Engineer: What is the target?

Analyst: A halobacterial output domain-containing protein from Haloferacales, possibly just one domain of it. The site spans helices, strands and loops, mixing charged and hydrophobic side chains.

Engineer: The target sequence is: MEASWSSGESTSLAVEILRKIARLEGDDVADLPPLGRTIDVEAVEQVAQTEGTRISFRYLGYEVVVADGQVAINDR

The starting antibody Fv, numbered sequentially along each chain, is: VH: QVQLVQSGAEVKKPGASVKVSCKASGYTFTSGVMHWVRQAPGQRLEWMGDINPKEGNTGYNQKFKGRVTITRDTSASTAYMELSSLRSEDTAVYYCARRVGGALDSWGQGTLVTVSS VL: DIVMTQSPLSLPVTPGEPASISCRSRQSLGNDPSNIVLAWYLQKPGQSPQLLIYKVSNRASGVPDRFSGSGSGTDFTLKISRVEAEDVGVYYCFQREQLPYTFGGGTKLEIK

Predicted starting complex, target first:
């Protein structure tokens, strides 16, 4: 059985991260470096679907936290 | 026009504390991160820490952790840096600088803090 | 801490001639310049620092196109194609990739 939400949600997570950071940078998403140059986006999304997981990484000097399917950007 | 105006020069004795203010104007104060950077005479710039004024969360250079406290008053559009247990090597010009996006694009005029016995 | 080392420490230049300033990080800042948070600042005599270049190669607003930045990994360069008198001051590189954020030691550009 293939869950239709998994493919849409995987693209949604990367888009959410990039949109949040584009807003902070004052740039368009298209002008940001691809997130895949920094992390394995597919692997992060797969792990993030597991309840109780927390992943963090740095991208363009921001700390990105993915926990319980939610994205937070620590802008400092 | 973005402006960061800092409090005036201070002369302190070793062991005292100093609190430098940085009043922001010309932009929405909570839209940018405020950094603090110092420069001892003839030395390089040194990053001390920062504050996101919207949420009030801070980060510090561990060299200074325990002695530096960065705060803000959003109603006054003002950030503060307090350095305690002052030593002679803390003599420096202290700058506030705003970051919107990737870089420290606006800087205060600097505040000279002199620590001498 | 990522130590940032600049060379030369002092750079006398005849007006109209090019200048090149090197910044080396002790650790790699990454291999894709578009992902590297490395900036250059100019501190003119008696003034606060001002932003010149951010993210390796992007000129800040109002910065003349005679300034350019490049590099990746551990090696970064600021170039001035034709030095003018208003370019005198101390140039600093700055990394915001890893805490604590660190500046280079500075390069003093002078007119000879």
């Amino acid at each position: 059985m293939e869950a239709s939400w998994s493919s849409g949600e995987s693209t949604s997570l990367a888009v959410e991260i990039l949109r949040k950071i584009a807003r902070l940078e004052g740039d368009d998403v298209a002008d940001l470096p691809p997130l895949g140059r920094t992390i394995d986006v597919e692997a992060v999304e797969q792990v993030a679907q597991t309840e109780g997981t927390r992943i963090s990484f740095r991208y363009l000097g921001y700390e990105v936290v993915v926990a319980d399917g939610q994205v937070a950007i620590n802008d400092r | 026009q973005v402006q960061l105006v800092q409090s005036g020069a201070e002369v302190k004795k070793p062991g005292a504390s100093v609190k430098v203010s940085c009043k922001a104007s010309g932009y929405t104060f909570t839209s940018g991160v405020m950094h603090w950077v110092r420069q001892a005479p003839g030395q390089r710039l040194e990053w001390m820490g920062d504050i996101n004024p919207k949420e009030g969360n801070t980060g510090y250079n561990q060299k200074f952790k325990g002695r530096v406290t960065i705060t803000r008053d959003t109603s006054a559009s003002t950030a503060y840096m307090e350095l305690s247990s002052l030593r002679s090597e803390d003599t420096a010009v202290y700058y506030c600088a705003r970051r919107v996006g990737g870089a420290l694009d606006s800087w205060g005029q600097g505040t000279l803090v002199t620590v001498s016995s | 801490d990522i130590v940032m080392t600049q060379s030369p420490l002092s750079l006398p230049v005849t007006p109209g001639e090019p200048a090149s300033i090197s910044c080396r990080s002790r650790q790699s800042l990454g291999n894709d310049p578009s992902n590297i948070v490395l900036a250059w600042y100019l501190q003119k005599p008696g003034q606060s620092p001002q932003l010149l270049i951010y993210k390796v190669s992007n000129r800040a607003s109002g910065v003349p196109d005679r300034f350019s930045g490049s590099g990746s990994g551990t090696d970064f360069t600021l170039k001035i194609s034709r030095v003018e008198a208003e370019d005198v001051g101390v140039y600093y590189c700055f990394q915001r990739e890893q805490l604590p954020y660190t500046f280079g030691g500075g390069t003093k550009l002078e007119i000879k």

Analyst: All structures and binding effects here are computed, and none is measured.

Engineer: Round 1 is heavy-chain G101->S, in CDR-H3. What happens?

Analyst: The starting design has no reliable pose, so the glycine's contacts are unknown. The predicted gain is large, making this the running best. Serine bonds backbone to backbone with target E25 and hydrogen-bonds to target D27, probably anchoring the loop.

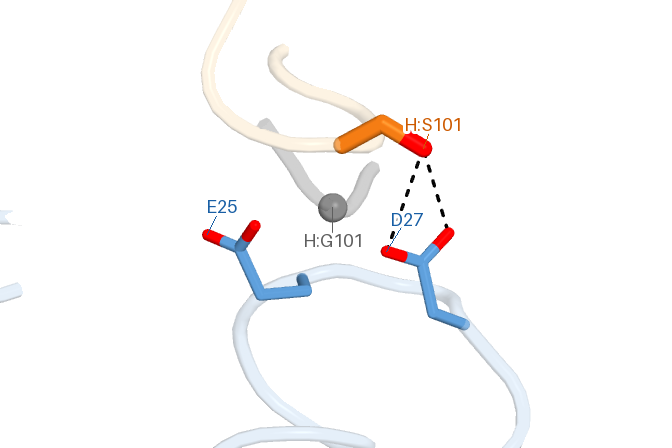
Heavy-chain G101->S near target E25 and D27, with the old residue gray, the new one orange and the target's residues blue. In every panel, a dashed line is a polar contact in that particular model; the text follows the consensus of the predictions, so the two can differ.

Engineer: And heavy-chain R99->H, in the same loop?

Analyst: Arginine hydrogen-bonds to target Y62 and the backbone of target R76. The predicted effect is positive, and we keep it. Histidine hydrogen-bonds to target E25 and rests against it. Light-chain K55 loses its salt bridges, but heavy-chain G32 and V33 gain backbone bonds to target R23 and L24, so the shorter side chain may let CDR-H1 settle closer.

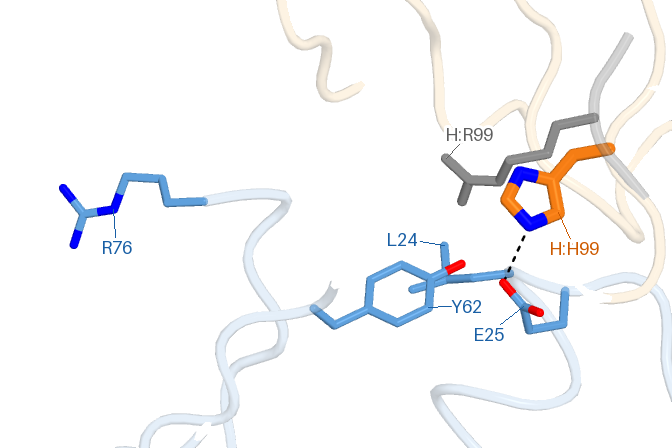
Heavy-chain R99->H with target L24, E25, Y62 and R76.

Engineer: What about heavy-chain G32->V, in CDR-H1?

Analyst: Glycine makes that backbone bond to target R23. The mutation underperforms badly in silico and is dropped. Valine only grazes the target, and heavy-chain V33 and N52 lose hold of target L24. There seems to be too little room for it.

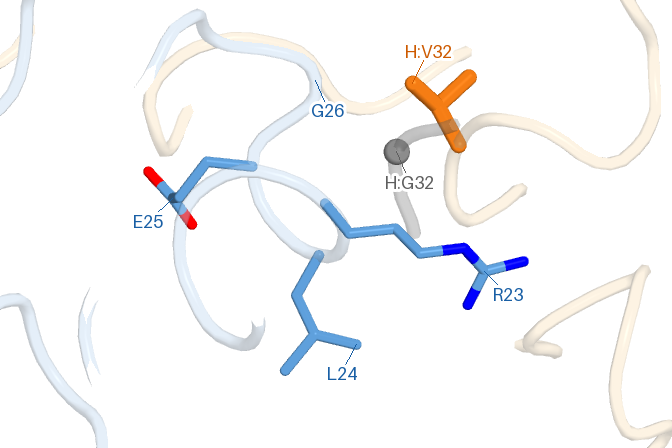
Heavy-chain G32->V with target R23, L24, E25 and G26.

Engineer: How does light-chain L99->F fare, in CDR-L3?

Analyst: Leucine lies against target D75. The predicted effect is neutral, so leucine stays. The ring also reaches target R76, apparently to little benefit.

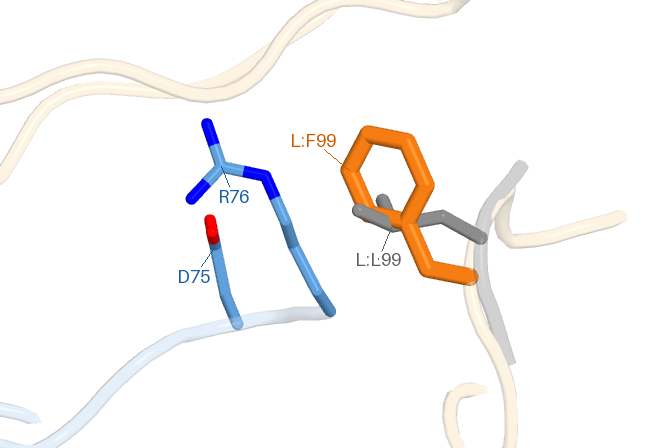
Light-chain L99->F with target D75 and R76.

Engineer: And heavy-chain G59->S, in CDR-H2?

Analyst: Glycine has no lasting target contact. Predicted binding hardly moves, and the running best stands. Serine hydrogen-bonds to target D75, which also gains a salt bridge from light-chain R96, so these contacts don't explain the flat result.

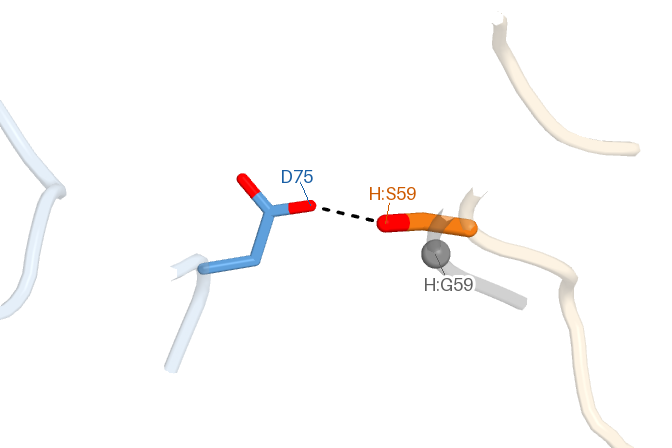
Heavy-chain G59->S with target D75.

Engineer: Round 6 combines heavy-chain S31->T, D50->Y and S101->G with light-chain N35->Q. What then?

Analyst: Heavy-chain S31 brushes target R23 and G26, D50 has no steady partner, and S101 holds target E25 and D27. Light-chain N35, in CDR-L1, hydrogen-bonds to target T38 and the L60 backbone. The predicted loss is large, and all are discarded. No dependable pose remains, and the blame cannot be divided.

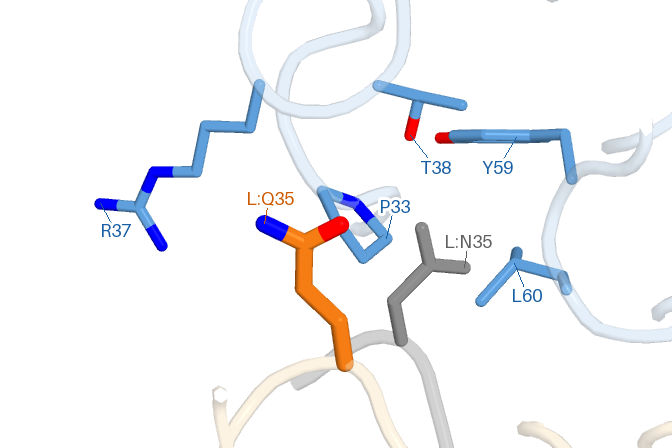
Light-chain N35->Q with target P33, R37, T38, Y59 and L60.

Engineer: What of heavy-chain N52->Y with light-chain R96->K, Q98->L and L99->D?

Analyst: Heavy-chain N52 touches target L24. In CDR-L3, R96 forms a salt bridge with target E25, bonds to the target's L60 backbone and leans on its Y62. Light-chain Q98 has no regular contact, and L99 meets target D75. The set is predicted to destabilize the complex severely and is rejected. The pose becomes uncertain. Disturbing the arginine's network or putting an acid near target D75 could each contribute.

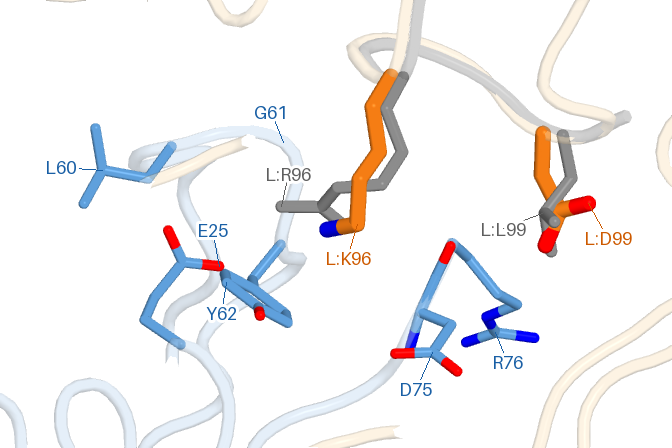
Light-chain R96->K and L99->D with target E25, L60, G61, Y62, D75 and R76.

Engineer: What does heavy-chain S101->G do alone?

Analyst: Serine bonds to the target's E25 backbone and to its D27. Reverting is predicted to diminish binding, so serine stays. Glycine keeps the backbone bond but loses D27, suggesting that the hydroxyl matters. The drop is smaller than in round 6, so the other mutations there probably added harm.

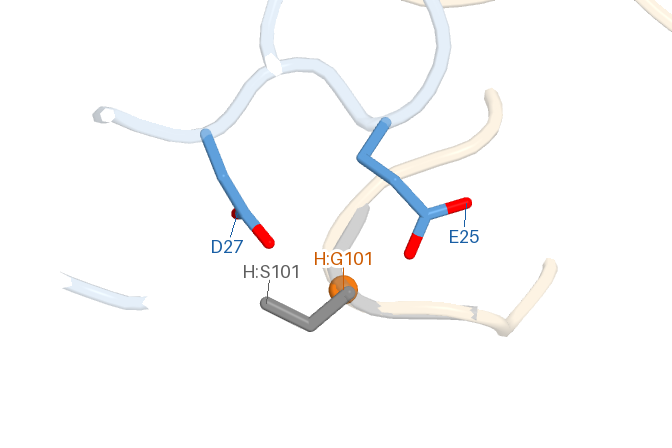
Heavy-chain S101->G with target E25 and D27.

Engineer: And light-chain R96->L by itself?

Analyst: Arginine links target E25, L60 and Y62. The predicted effect is strongly negative, and we keep arginine. No credible pose emerges, plausibly because leucine lacks the reach, charge and hydrogen-bond donors to join those residues.

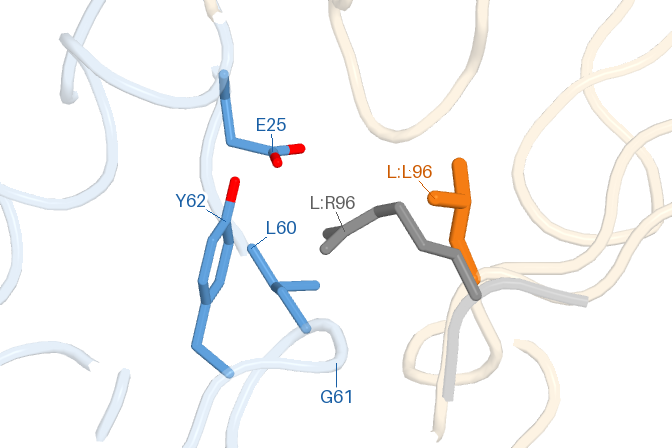
Light-chain R96->L with target E25, L60, G61 and Y62.

Engineer: How about heavy-chain H99->E?

Analyst: Histidine touches and hydrogen-bonds to target E25. Glutamate brings a steep predicted loss and is dropped. The model finds no trustworthy pose, and repulsion between the two carboxylates is a likely cause.

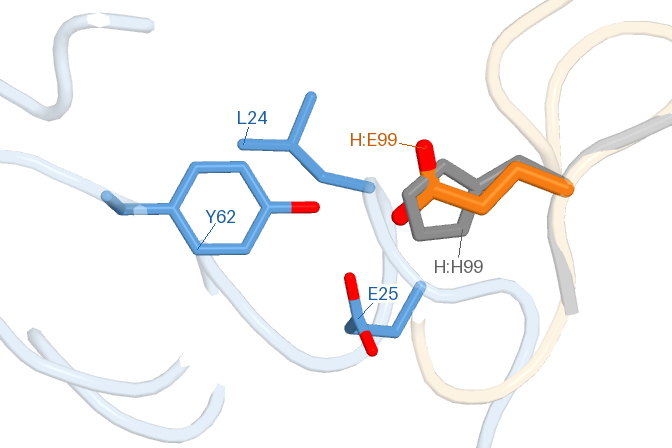
Heavy-chain H99->E with target L24, E25 and Y62.

Engineer: And light-chain Y101->F, in CDR-L3?

Analyst: Tyrosine just skims target D75. The variant performs about equally in silico, so tyrosine remains. Phenylalanine sits against D75, while light-chain R96 loses its salt bridge to target E25. Perhaps the changes offset each other, or the arginine's other contacts suffice.

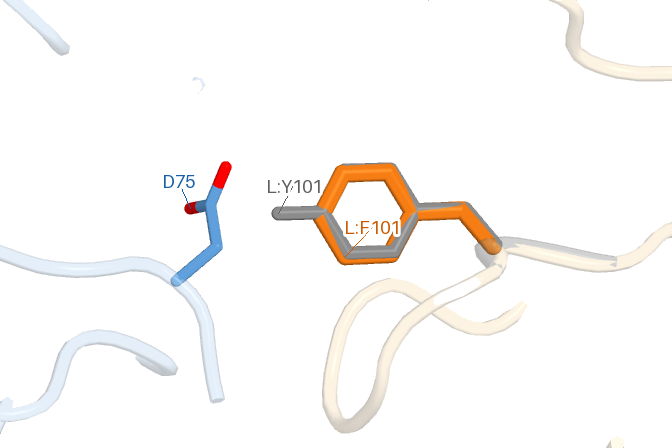
Light-chain Y101->F with target D75.

Engineer: Round 12 pairs heavy-chain K54->W with light-chain K55->R. What follows?

Analyst: Heavy-chain K54, in CDR-H2, lies against target R23, positive beside positive. Light-chain K55, in CDR-L2, has only glancing contact with target E25, P33 and L60. The pair is predicted to boost binding and joins the running best. Tryptophan covers R23 without repelling it, and arginine forms a salt bridge with E25 and touches P33. Either could be responsible.

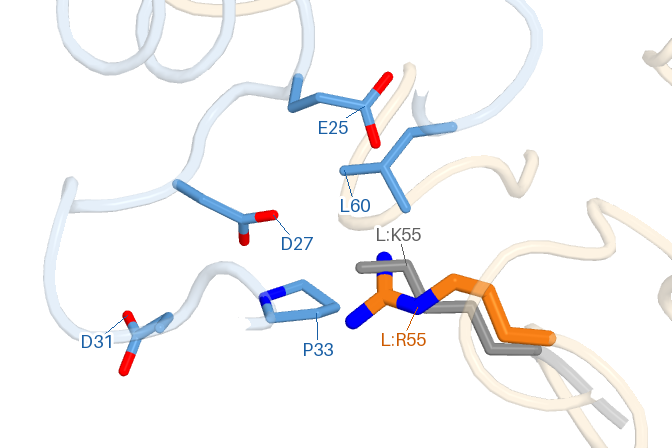
Light-chain K55->R with target E25, D27, D31, P33 and L60.

Engineer: What about heavy-chain G32->F with light-chain N35->W, Q98->Y and L99->D?

Analyst: Heavy-chain G32 bonds to the target's R23 backbone. Light-chain N35 and L99 bond to the backbones of target L60 and R76, respectively, and Q98 grazes R76. The combination underperforms in silico and is set aside. Each new side chain finds target surface, with tryptophan covering P33, T38 and L60, but those backbone bonds and the heavy-chain grip on target L24 go. That echoes round 3, making bulk at heavy-chain 32 a suspect.

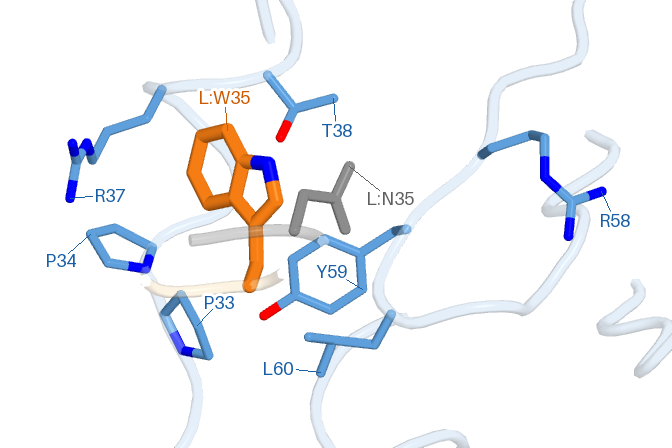
Light-chain N35->W with target P33, P34, R37, T38, R58, Y59 and L60.

Engineer: And heavy-chain G102->H, in CDR-H3?

Analyst: Glycine's backbone hydrogen-bonds to target E25. The mutation is predicted to diminish binding sharply, so glycine stays. Histidine keeps that bond, adds another and touches target L60, while light-chain R55 loses its salt bridge to E25. Crowding is possible, but the contacts don't explain so large a drop.

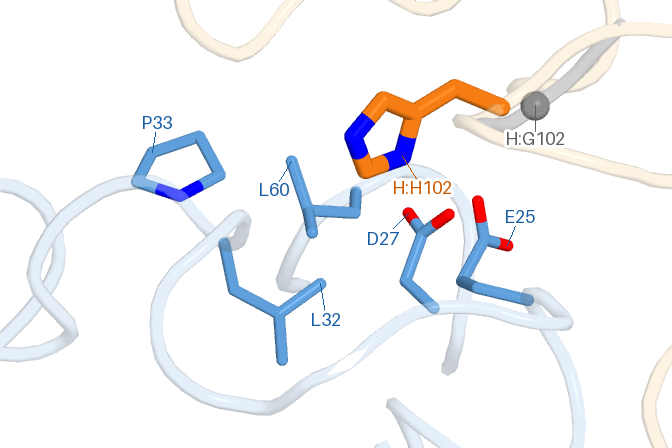
Heavy-chain G102->H with target E25, D27, L32, P33 and L60.

Engineer: How does heavy-chain S101->T compare?

Analyst: Serine bonds to the target's E25 backbone and reaches its D27 through both backbone and side chain. The predicted effect is negative, and serine is retained. Threonine keeps the E25 bond but merely presses against D27, and light-chain R55 again loses its salt bridge. The extra methyl may turn the hydroxyl away.

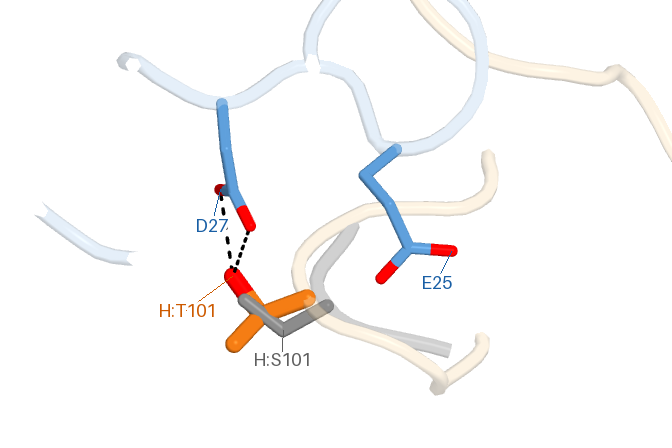
Heavy-chain S101->T with target E25 and D27.

Engineer: What about heavy-chain V33->A and G59->V with light-chain N35->M and R55->K?

Analyst: Heavy-chain V33 holds target L24 through backbone and side chain, while G59 has no steady partner. Light-chain N35 bonds to the target's L60 backbone, and R55 engages target E25 and P33. The set is predicted to stabilize the complex and becomes the running best. Alanine preserves the L24 contacts, valine reaches target R76, and methionine lies across target P33, R37 and Y59. Lysine gives up the E25 salt bridge, while heavy-chain E55 gains one with target K20. Broader packing may help, though no mutation is isolated.

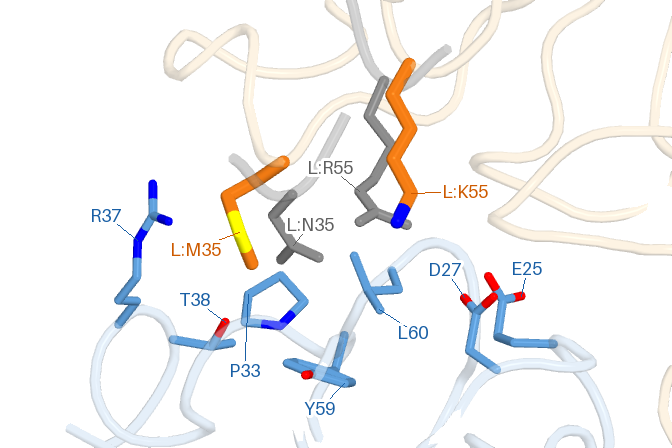
Light-chain N35->M and R55->K with target E25, D27, P33, R37, T38, Y59 and L60.

Engineer: Which design is best overall?

Analyst: That one, which far outperforms the start in silico and has a confidently modelled interface. It carries heavy-chain V33->A, K54->W, G59->V, R99->H and G101->S, plus light-chain N35->M.

Its sequence is: VH: QVQLVQSGAEVKKPGASVKVSCKASGYTFTSGAMHWVRQAPGQRLEWMGDINPWEGNTVYNQKFKGRVTITRDTSASTAYMELSSLRSEDTAVYYCARHVSGALDSWGQGTLVTVSS VL: DIVMTQSPLSLPVTPGEPASISCRSRQSLGNDPSMIVLAWYLQKPGQSPQLLIYKVSNRASGVPDRFSGSGSGTDFTLKISRVEAEDVGVYYCFQREQLPYTFGGGTKLEIK

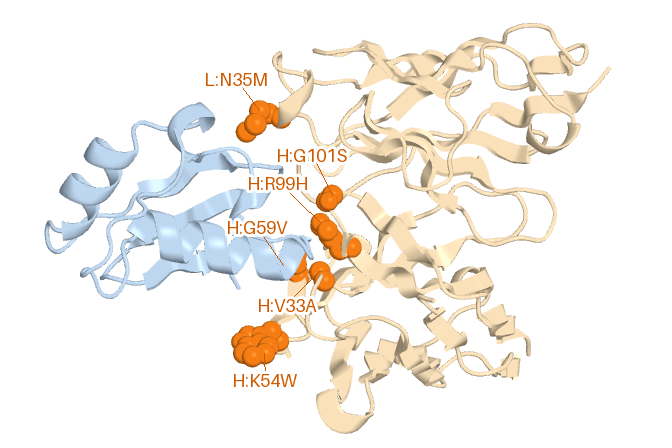
The final complex, with the target pale blue, the binder pale orange and side chains that differ from the start as orange spheres.

Engineer: So what does this target want from a binder?

Analyst: The predictions favor a close fit along target R23 to D27, centered on E25. On the heavy chain, that means histidine at 99 to bond with E25, serine at 101 to bond with D27, and glycines at 32 and 102, whose backbones meet the target. Light-chain 96 favors arginine, linking target E25, L60 and Y62.

Supported only in combination are heavy-chain A33 on target L24, W54 on R23 and V59 on R76, and light-chain M35 across target P33, R37 and Y59.

The predictions argue against an acid at heavy-chain 99, bulk at 32 or 102, glycine or threonine at 101, and leucine at light-chain 96. Added contacts around target D75 bring no clear predicted gain.